# Fitting a Two-Helix Minibinder to a Phage Tail Assembly Protein

A protein surface that mixes hydrocarbon, aromatic rings and charged groups poses a chemical problem: a binder must cover the oily parts closely without stranding the polar ones away from water. The target here, a phage tail assembly protein from Mucilaginibacter, presents such a surface to a 63-residue minibinder. All the structures and outcomes described are model predictions, and none is an experimental measurement.

Target sequence: MIEKTLKTTHGKLRVEIPTQLNDITLGQMMAMQAKPNLNDIEAISILSGVAVDDLNSVKNIQDFQAFSDTVLALSYQIKYLYNSDAVPKQVNFLLPQSGRPKTVKILQNLSVEPAGAFMAAKEIIADEVNKHIEQYGEDDWKENFNPSLNASCQVLAHYFFCRATGKKYNEYEAEEFTTEIKKMRVTEALPIA

Starting design: SSKMLQLFAYMQKQMKKLAEVMDKEGKNPENKEKYDRMIEDLINFMFAGMFVFFELMEEEEKQ

Predicted starting complex, target first:
């Protein structure tokens, strides 16, 4: 993590961003990937959780330079990961009730996937299309179609729900589990390997 | 862990393919059964790719 306290028109602003992929959540990675021409302020906002309006109130723009170098390095590392064929060994979750990590081992038997996960995947993708039609219109949505990483998290949440929680499949609880998927680290062990 | 990012990138690519098929074929399908099978095949392909990502991880643990 890299941290600086910056002077703004409204007082001091503490800004902290990850310096390694280990410290980035899936939600942060998804936001970084959503827009091909993300500017430095937008990237710092995603990585710090500080609103763009608050960052724009910083008096000395040169204070962002050290953050910009870190943002560039992380962007290259994320791009490299998208080009890799390596498969993760395990998936770790932080369960909200216990605050303890939950490790889910991958099962070889495809017959354990609930039929509900297939139905959810169809619905999630159809909803994604409908959202883009609503946002961009029937003539423009295809040119602007960018499948959301949130939709990916939803599918993964339904796919893993039973294994991660030990509960019987419930489509509403599996949908709510998407929030926990977004809290996962993007590279729980990658920088060490 | 690094594979979580690669898995999500793979899933996004498959969702984009599915959305293109839904757009091209789903508004007024001439053969609803063929369309439904195509969608099921693409979702099964996405799940199979997710399974391959996970299966390789299990085999590495046996090493």
């Amino acid at each position: 993590m890299i941290e600086k306290t910056l002077k703004t028109t409204h007082g001091k602003l503490r800004v902290e961003i990850p310096t390694q992929l280990n410290d980035i959540t899936l939600g942060q990675m998804m936001a970084m990937q959503a827009k091909p021409n993300l500017n430095d302020i937008e990237a710092i906002s995603i990585l710090s959780g500080v609103a763009v309006d608050d960052l724009n109130s910083v008096k000395n723009i040169q204070d962002f330079q050290a953050f910009s170098d870190t943002v560039l390095a992380l962007s290259y590392q994320i791009k490299y990961l998208y080009n890799s064929d390596a498969v993760p060994k395990q998936v770790n979750f932080l369960l909200p009730q216990s605050g303890r990590p939950k490790t889910v081992k991958i099962l070889q038997n495809l017959s354990v996937e609930p039929a509900g996960a297939f139905m959810a995947a169809k619905e999630i993708i159809a909803d994604e299309v409908n959202k883009h039609i609503e946002q961009y219109g029937e003539d423009d949505w295809k040119e602007n179609f960018n499948p959301s990483l949130n939709a990916s998290c939803q599918v993964l949440a339904h796919y893993f729900f039973c294994r991660a929680t030990g509960k019987k499949y419930n489509e509403y609880e599996a949908e709510e589990f998407t929030t926990e998927i977004k809290k996962m680290r993007v590279t729980e062990a990658l920088p060490i390997a | 862990s690094s594979k979580m990012l690669q898995l999500f990138a793979y899933m996004q690519k498959q969702m984009k393919k599915l959305a293109e098929v839904m757009d091209k074929e789903g508004k007024n399908p001439e053969n609803k059964e063929k369309y439904d099978r195509m969608i099921e095949d693409l979702i099964n392909f996405m799940f199979a790719g997710m399974f391959v990502f996970f299966e390789l991880m299990e085999e590495e643990e046996k090493q």

Each variant is compared with the current lead, which is initially the starting design.

## Trial 1: Positions 8 and 62

The first trial changes phenylalanine 8 to tyrosine in helix 1 and lysine 62 to tyrosine in helix 2. The starting design has no reliable placement on the target, so the original contacts are unknown. The pair is expected to weaken the complex and is set aside. The variant cannot be placed either, leaving no structural explanation.

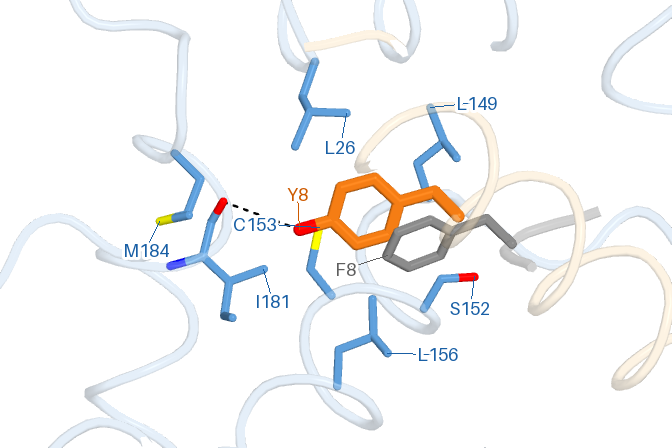
Phenylalanine 8 to tyrosine, with the old side chain gray, the new one orange, and target residues, including Leu26, Leu149 and Leu156, blue. The close-ups each come from a single predicted structure, whose polar contacts are dashed; a bond that most other predictions lack is treated as absent in the text.

## Trial 2: Position 51

Changing phenylalanine 51 to glycine strips from helix 2 a ring whose contacts are likewise unknown. Given this substitution, the model expects improved binding, and the variant becomes the current lead. The binder now takes a defined position, with the Gly51 backbone hydrogen-bonded to target Tyr159. Glycine usually destabilizes a helix, but removing the ring probably lets this one approach the target.

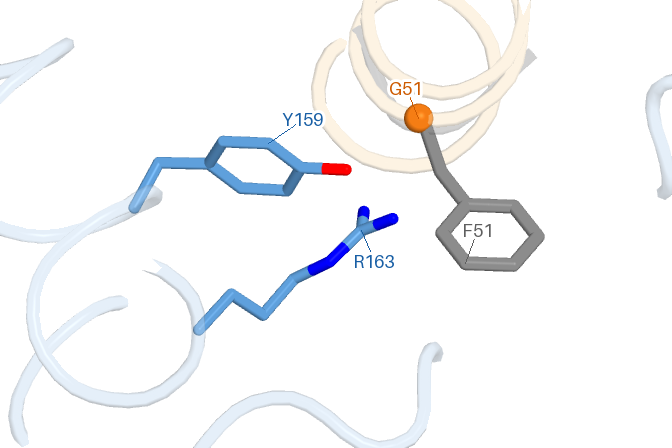
Phenylalanine 51 to glycine near target Tyr159 and Arg163, with the old binder superimposed on the new pose.

## Trial 3: Position 8

Next comes phenylalanine 8 to tryptophan, enlarging a ring that rests against target Leu26, Met29, Met30 and Ser152. Predicted binding is far worse, and Phe8 stays. The binder no longer docks reliably, which suggests that the indole is too large for the space.

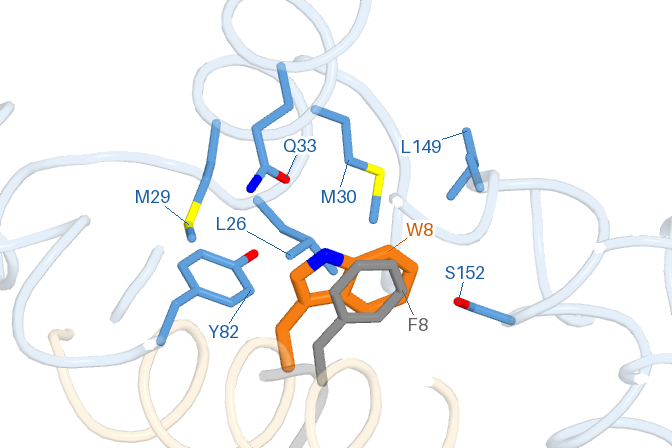
Phenylalanine 8 to tryptophan among target Leu26, Met29, Met30 and Ser152.

## Trial 4: Positions 18 and 22

Helix 1 receives leucine 18 to serine and methionine 22 to phenylalanine. Both original residues touch target Ile125, and Met22 also meets target Lys122 and Ala126. The substitutions severely compromise predicted affinity and are dropped. No dependable pose remains. Lost hydrophobic contact at 18 or crowding at 22 could be responsible.

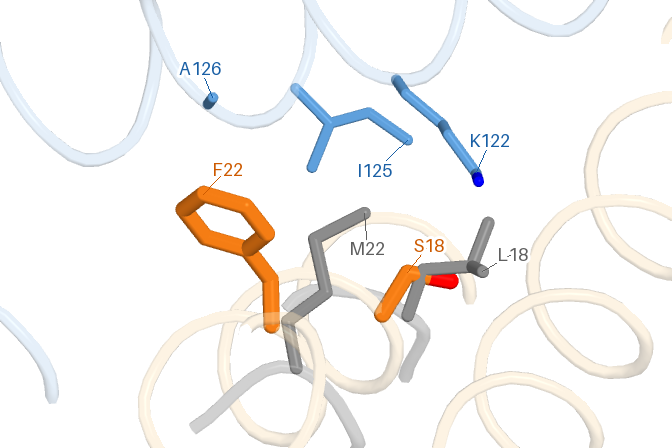
Leucine 18 to serine and methionine 22 to phenylalanine beside target Lys122, Ile125 and Ala126.

## Trial 5: Position 12

Changing glutamine 12 to leucine replaces a helix 1 residue that lies against target Tyr82 and hydrogen-bonds to Tyr82, Ser152 and the backbone of Pro147. This is expected to weaken the complex greatly, so Gln12 remains. The model cannot settle on a placement, plausibly because a hydrocarbon side chain leaves the amide's partners unsatisfied.

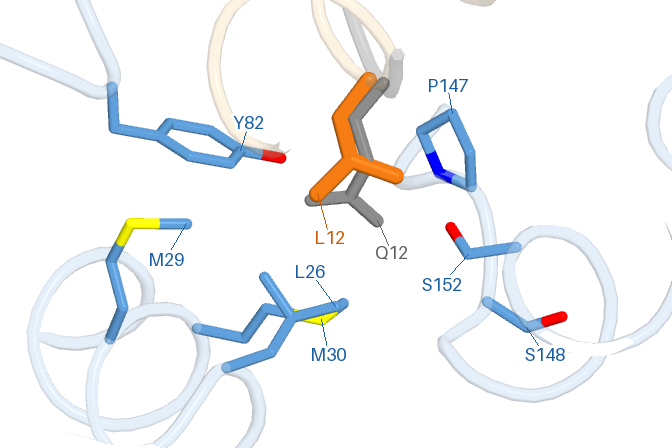
Glutamine 12 to leucine near target Tyr82, Pro147 and Ser152.

## Trial 6: Positions 13 and 47

This trial combines lysine 13 to tyrosine with phenylalanine 47 to isoleucine. Lys13, in helix 1, touches target Tyr82 and hydrogen-bonds to the Ser84 backbone. Phe47, in helix 2, sits among target Glu113, Ala117, Phe118, Ala121 and Tyr159. Given both substitutions, the model expects sharply diminished binding, and neither is kept. The pose becomes uncertain. Loss of the well-surrounded ring is a plausible cause, although position 13 may contribute.

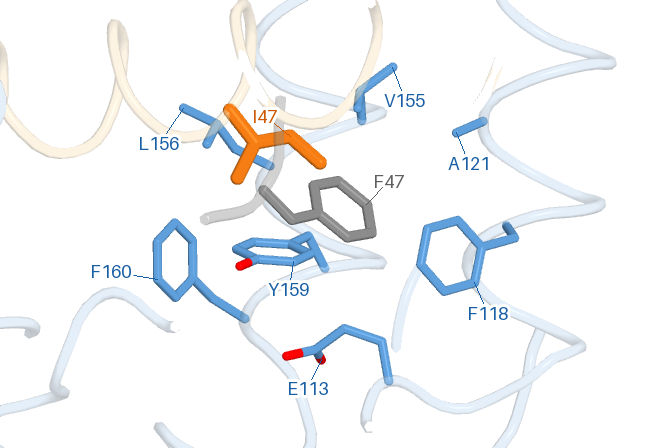
Phenylalanine 47 to isoleucine among target Glu113, Phe118, Ala121 and Tyr159.

## Trial 7: Position 18

Changing leucine 18 to isoleucine moves a branch within a side chain that touches target Ile125. Under this substitution, predicted binding is far better, and the variant, which retains Gly51, becomes the current lead. Ile18 still meets Ile125, while binder Leu56 loses contact with target Phe93. The new shape may fit more snugly, but the contacts do not explain so large a gain.

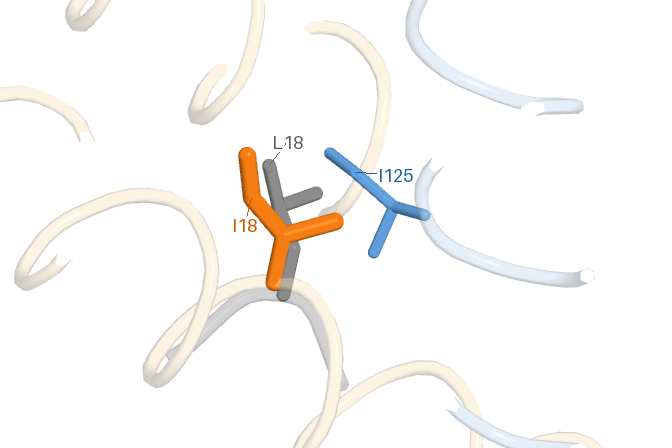
Leucine 18 to isoleucine beside target Ile125.

## Trial 8: Position 22

Changing methionine 22 to leucine alters the side chain lying across target Lys122, Ile125 and Ala126. Predicted affinity is essentially spared, and the current lead keeps Met22. Leucine reaches the same three residues, so either aliphatic chain appears adequate. Elsewhere, binder Asp23 comes near the like charge of target Glu138.

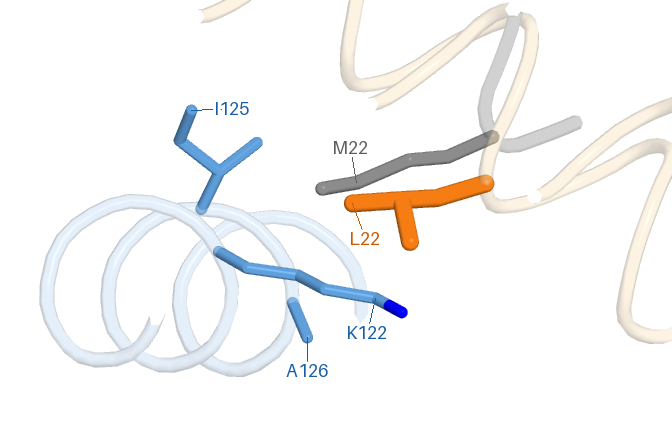
Methionine 22 to leucine against target Lys122, Ile125 and Ala126.

## Trial 9: Position 11

The substitution is methionine 11 to glutamine, where helix 1 meets target Ser152, Val155 and Leu156. It is expected to weaken the complex and is not adopted. Gln11 touches Ser152 and hydrogen-bonds to its backbone, but gives up the other two residues. The new bond apparently fails to repay the lost hydrophobic packing.

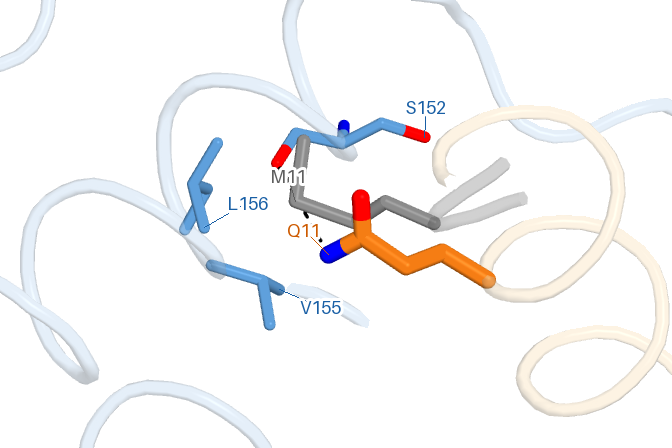
Methionine 11 to glutamine near target Ser152, Val155 and Leu156.

## Trial 10: Position 15

One turn along, methionine 15 to tryptophan replaces a residue touching target Ile125, Pro147, Ala151, Ser152 and Val155. The model expects greatly diminished binding, so Met15 stays. Tryptophan keeps those neighbors and adds target Ile124 and Glu128, and further contacts form elsewhere, but binder Gln12 loses its hydrogen bond to Ser152. The bulky ring may distort the fit: touching more residues need not mean packing better.

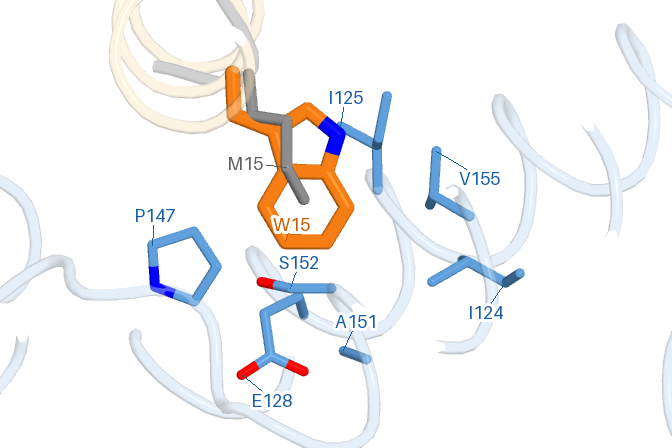
Methionine 15 to tryptophan among target Ile124, Ile125, Glu128, Pro147 and Ser152.

## Trial 11: Position 10

Changing tyrosine 10 to phenylalanine removes the hydroxyl from a helix 1 ring that touches target Val87. Predicted binding is about the same, and the current lead stands. Phe10 has no persistent partner, and binder Phe53 also leaves Val87, suggesting that these contacts contribute little.

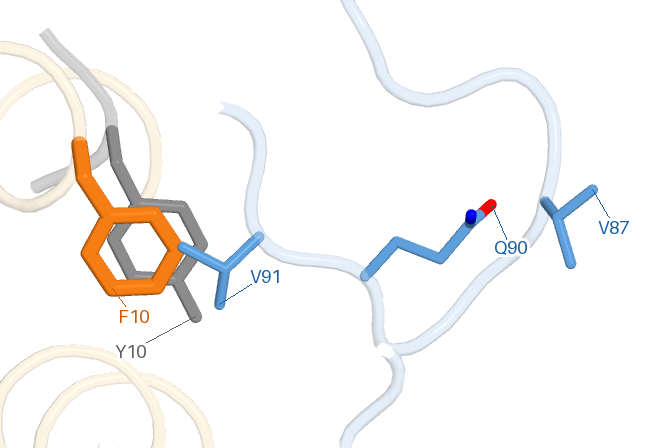
Tyrosine 10 to phenylalanine near target Val87, Gln90 and Val91.

## Trial 12: Positions 26 and 45

Here glycine 26 to lysine in helix 1 accompanies phenylalanine 45 to glutamate in helix 2. Gly26 has no lasting target contact, whereas Phe45 rests on target Ile106 and Leu107. The pair boosts predicted affinity, and both substitutions enter the current lead.

Lys26 forms a salt bridge with target Glu138, while Glu45 has no regular partner. The pose shifts: binder Leu7 and Phe8 gain target Leu156 and Cys153, respectively, as binder Ser2 and Leu5 lose contacts. The salt bridge, lysine's greater helix propensity or the new seating could each help, and neither substitution can be credited alone.

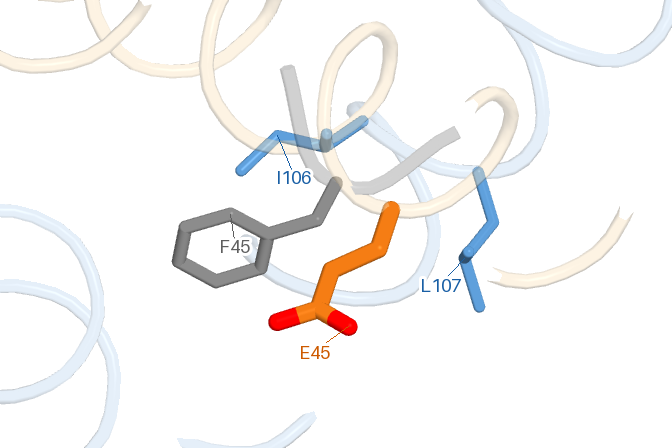
Phenylalanine 45 to glutamate near target Ile106 and Leu107.

## Trial 13: Positions 44 and 51

Helix 2 receives asparagine 44 to proline and glycine 51 to alanine. In the current lead, these positions only graze target Phe118 and Tyr159, respectively. The pair is expected to leave the complex about as strong and is not carried forward. Pro44 settles against Phe118, Ala51 brushes target Asn109 and Tyr159, and binder Asp36 loses its salt bridge to target Lys122. Added packing, including some elsewhere, may offset that loss, and position 51 seems to have room for a methyl group.

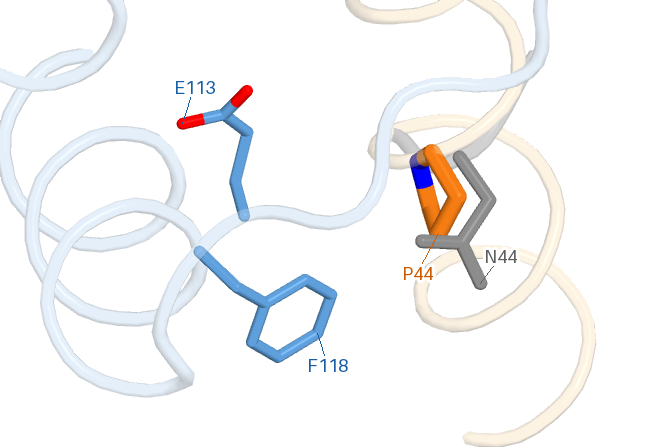
Asparagine 44 to proline near target Glu113 and Phe118.

## Trial 14: Positions 8 and 55

This trial pairs phenylalanine 8 to isoleucine with glutamate 55 to aspartate. Phe8 now contacts target Leu26, Leu149, Ser152, Cys153 and Leu156, while Glu55, in helix 2, just reaches target Lys102. The model expects roughly unaltered binding, and the current lead is retained. Ile8 keeps Leu149 and Ser152, Asp55 makes no sustained contact, and binder Met4 picks up Leu26, perhaps compensating for the smaller side chain at 8.

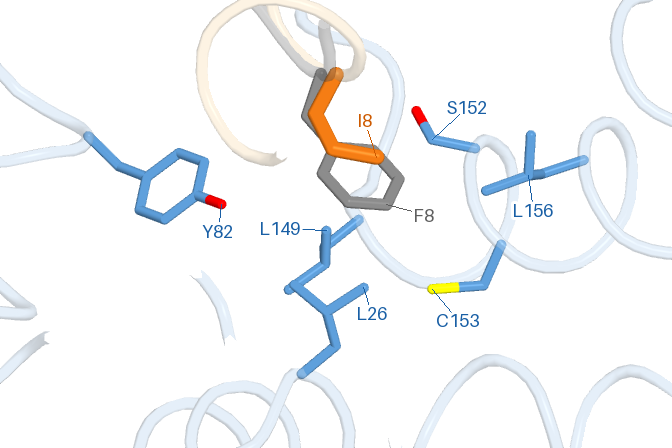
Phenylalanine 8 to isoleucine among target Leu26, Leu149, Ser152 and Leu156.

## Trial 15: Position 50

Changing methionine 50 to tryptophan puts an indole where helix 2 meets target Val155, Leu156 and Tyr159. Under this substitution, predicted binding is far worse, and Met50 stays. Trp50 keeps all three neighbors, but binder Leu7 and Met11 lose Leu156, and binder Val52 loses target Val91. The rigid ring probably props the surrounding interface apart.

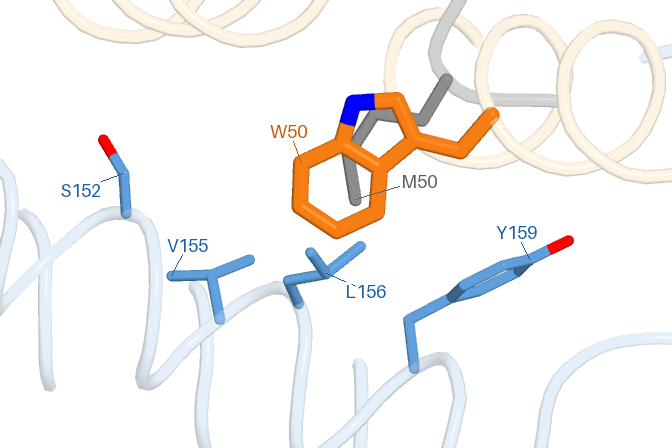
Methionine 50 to tryptophan against target Val155, Leu156 and Tyr159.

## Trial 16: Positions 47 and 50

The substitutions are phenylalanine 47 to methionine and methionine 50 to tyrosine. Both original residues touch target Tyr159, with Phe47 also covering the target patch around Phe118, and Met50 covering Val155 and Leu156. The pair severely compromises predicted affinity and is rejected. Met47 retains only Tyr159, Tyr50 loses Val155, and binder Asp36, Val52 and Phe54 also lose contacts. Too little coverage at 47 and too much bulk at 50 both fit earlier trials, but cannot be separated here.

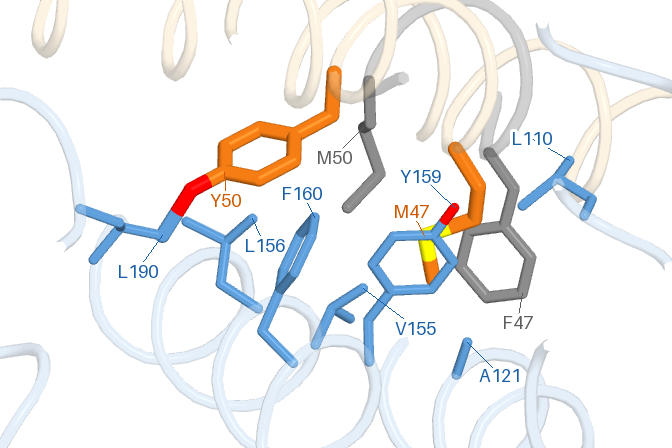
Phenylalanine 47 to methionine and methionine 50 to tyrosine near target Ala121, Val155, Leu156 and Tyr159.

## Trial 17: Position 61

Changing glutamate 61 to alanine trims a helix 2 residue that skims target Ala189 and Leu190. This is expected to leave the complex's strength about unchanged, so Glu61 stays. Ala61 has no consistent contact, while binder Leu5 and Glu58 gain target Met29 and Ile192, respectively. The position appears peripheral.

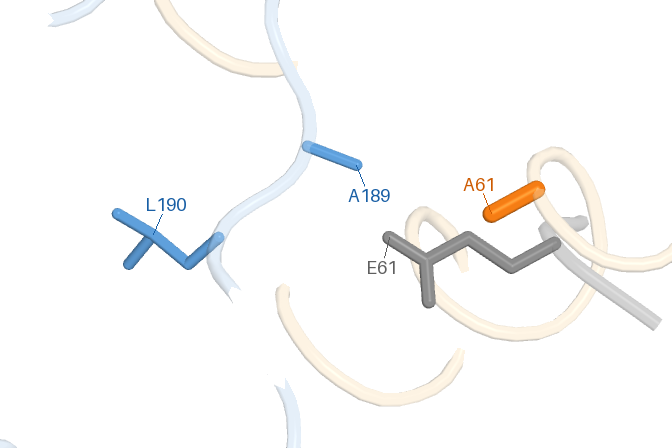
Glutamate 61 to alanine near target Ala189 and Leu190.

## What the target asks of a binder

The best design is the variant from trial 12, carrying leucine 18 to isoleucine, glycine 26 to lysine, phenylalanine 45 to glutamate and phenylalanine 51 to glycine. Its predicted binding is far better than that of the starting design, and its interface is modelled with confidence.

Final design: SSKMLQLFAYMQKQMKKIAEVMDKEKKNPENKEKYDRMIEDLINEMFAGMGVFFELMEEEEKQ

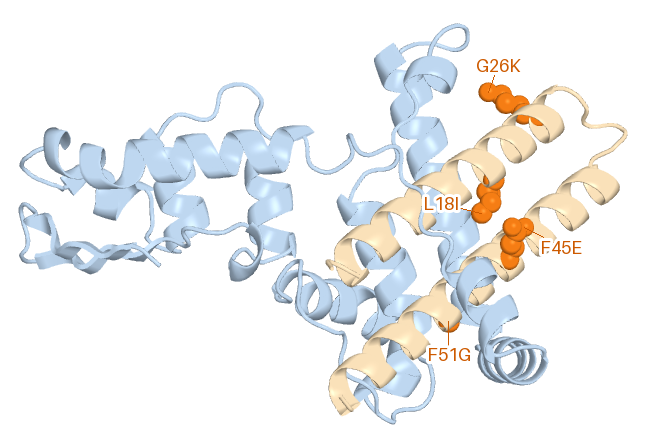
The final complex, with the target pale blue, the binder pale orange, and side chains that differ from the start as orange spheres.

The predictions favor a hydrophobic face of closely matched size. On the binder, Met11, Met15 and Met50 supply flexible chains around target Ser152, Val155 and Leu156, with phenylalanine, or apparently isoleucine, nearby at 8. Against target Ile125, isoleucine is preferred to leucine at 18, and methionine or leucine serves at 22. Phe47 spans target Phe118 and Tyr159 and seems worth keeping, although it is never replaced alone. Position 51 does best with a very small residue.

Among polar groups, the predictions favor glutamine at 12, bonded to the target's Pro147 backbone, and the combination of Glu45 with Lys26, the latter opposite target Glu138. They disfavor tryptophan at 8, 15 or 50, phenylalanine at 51, an amide in place of methionine at 11, and leucine in place of the amide at 12.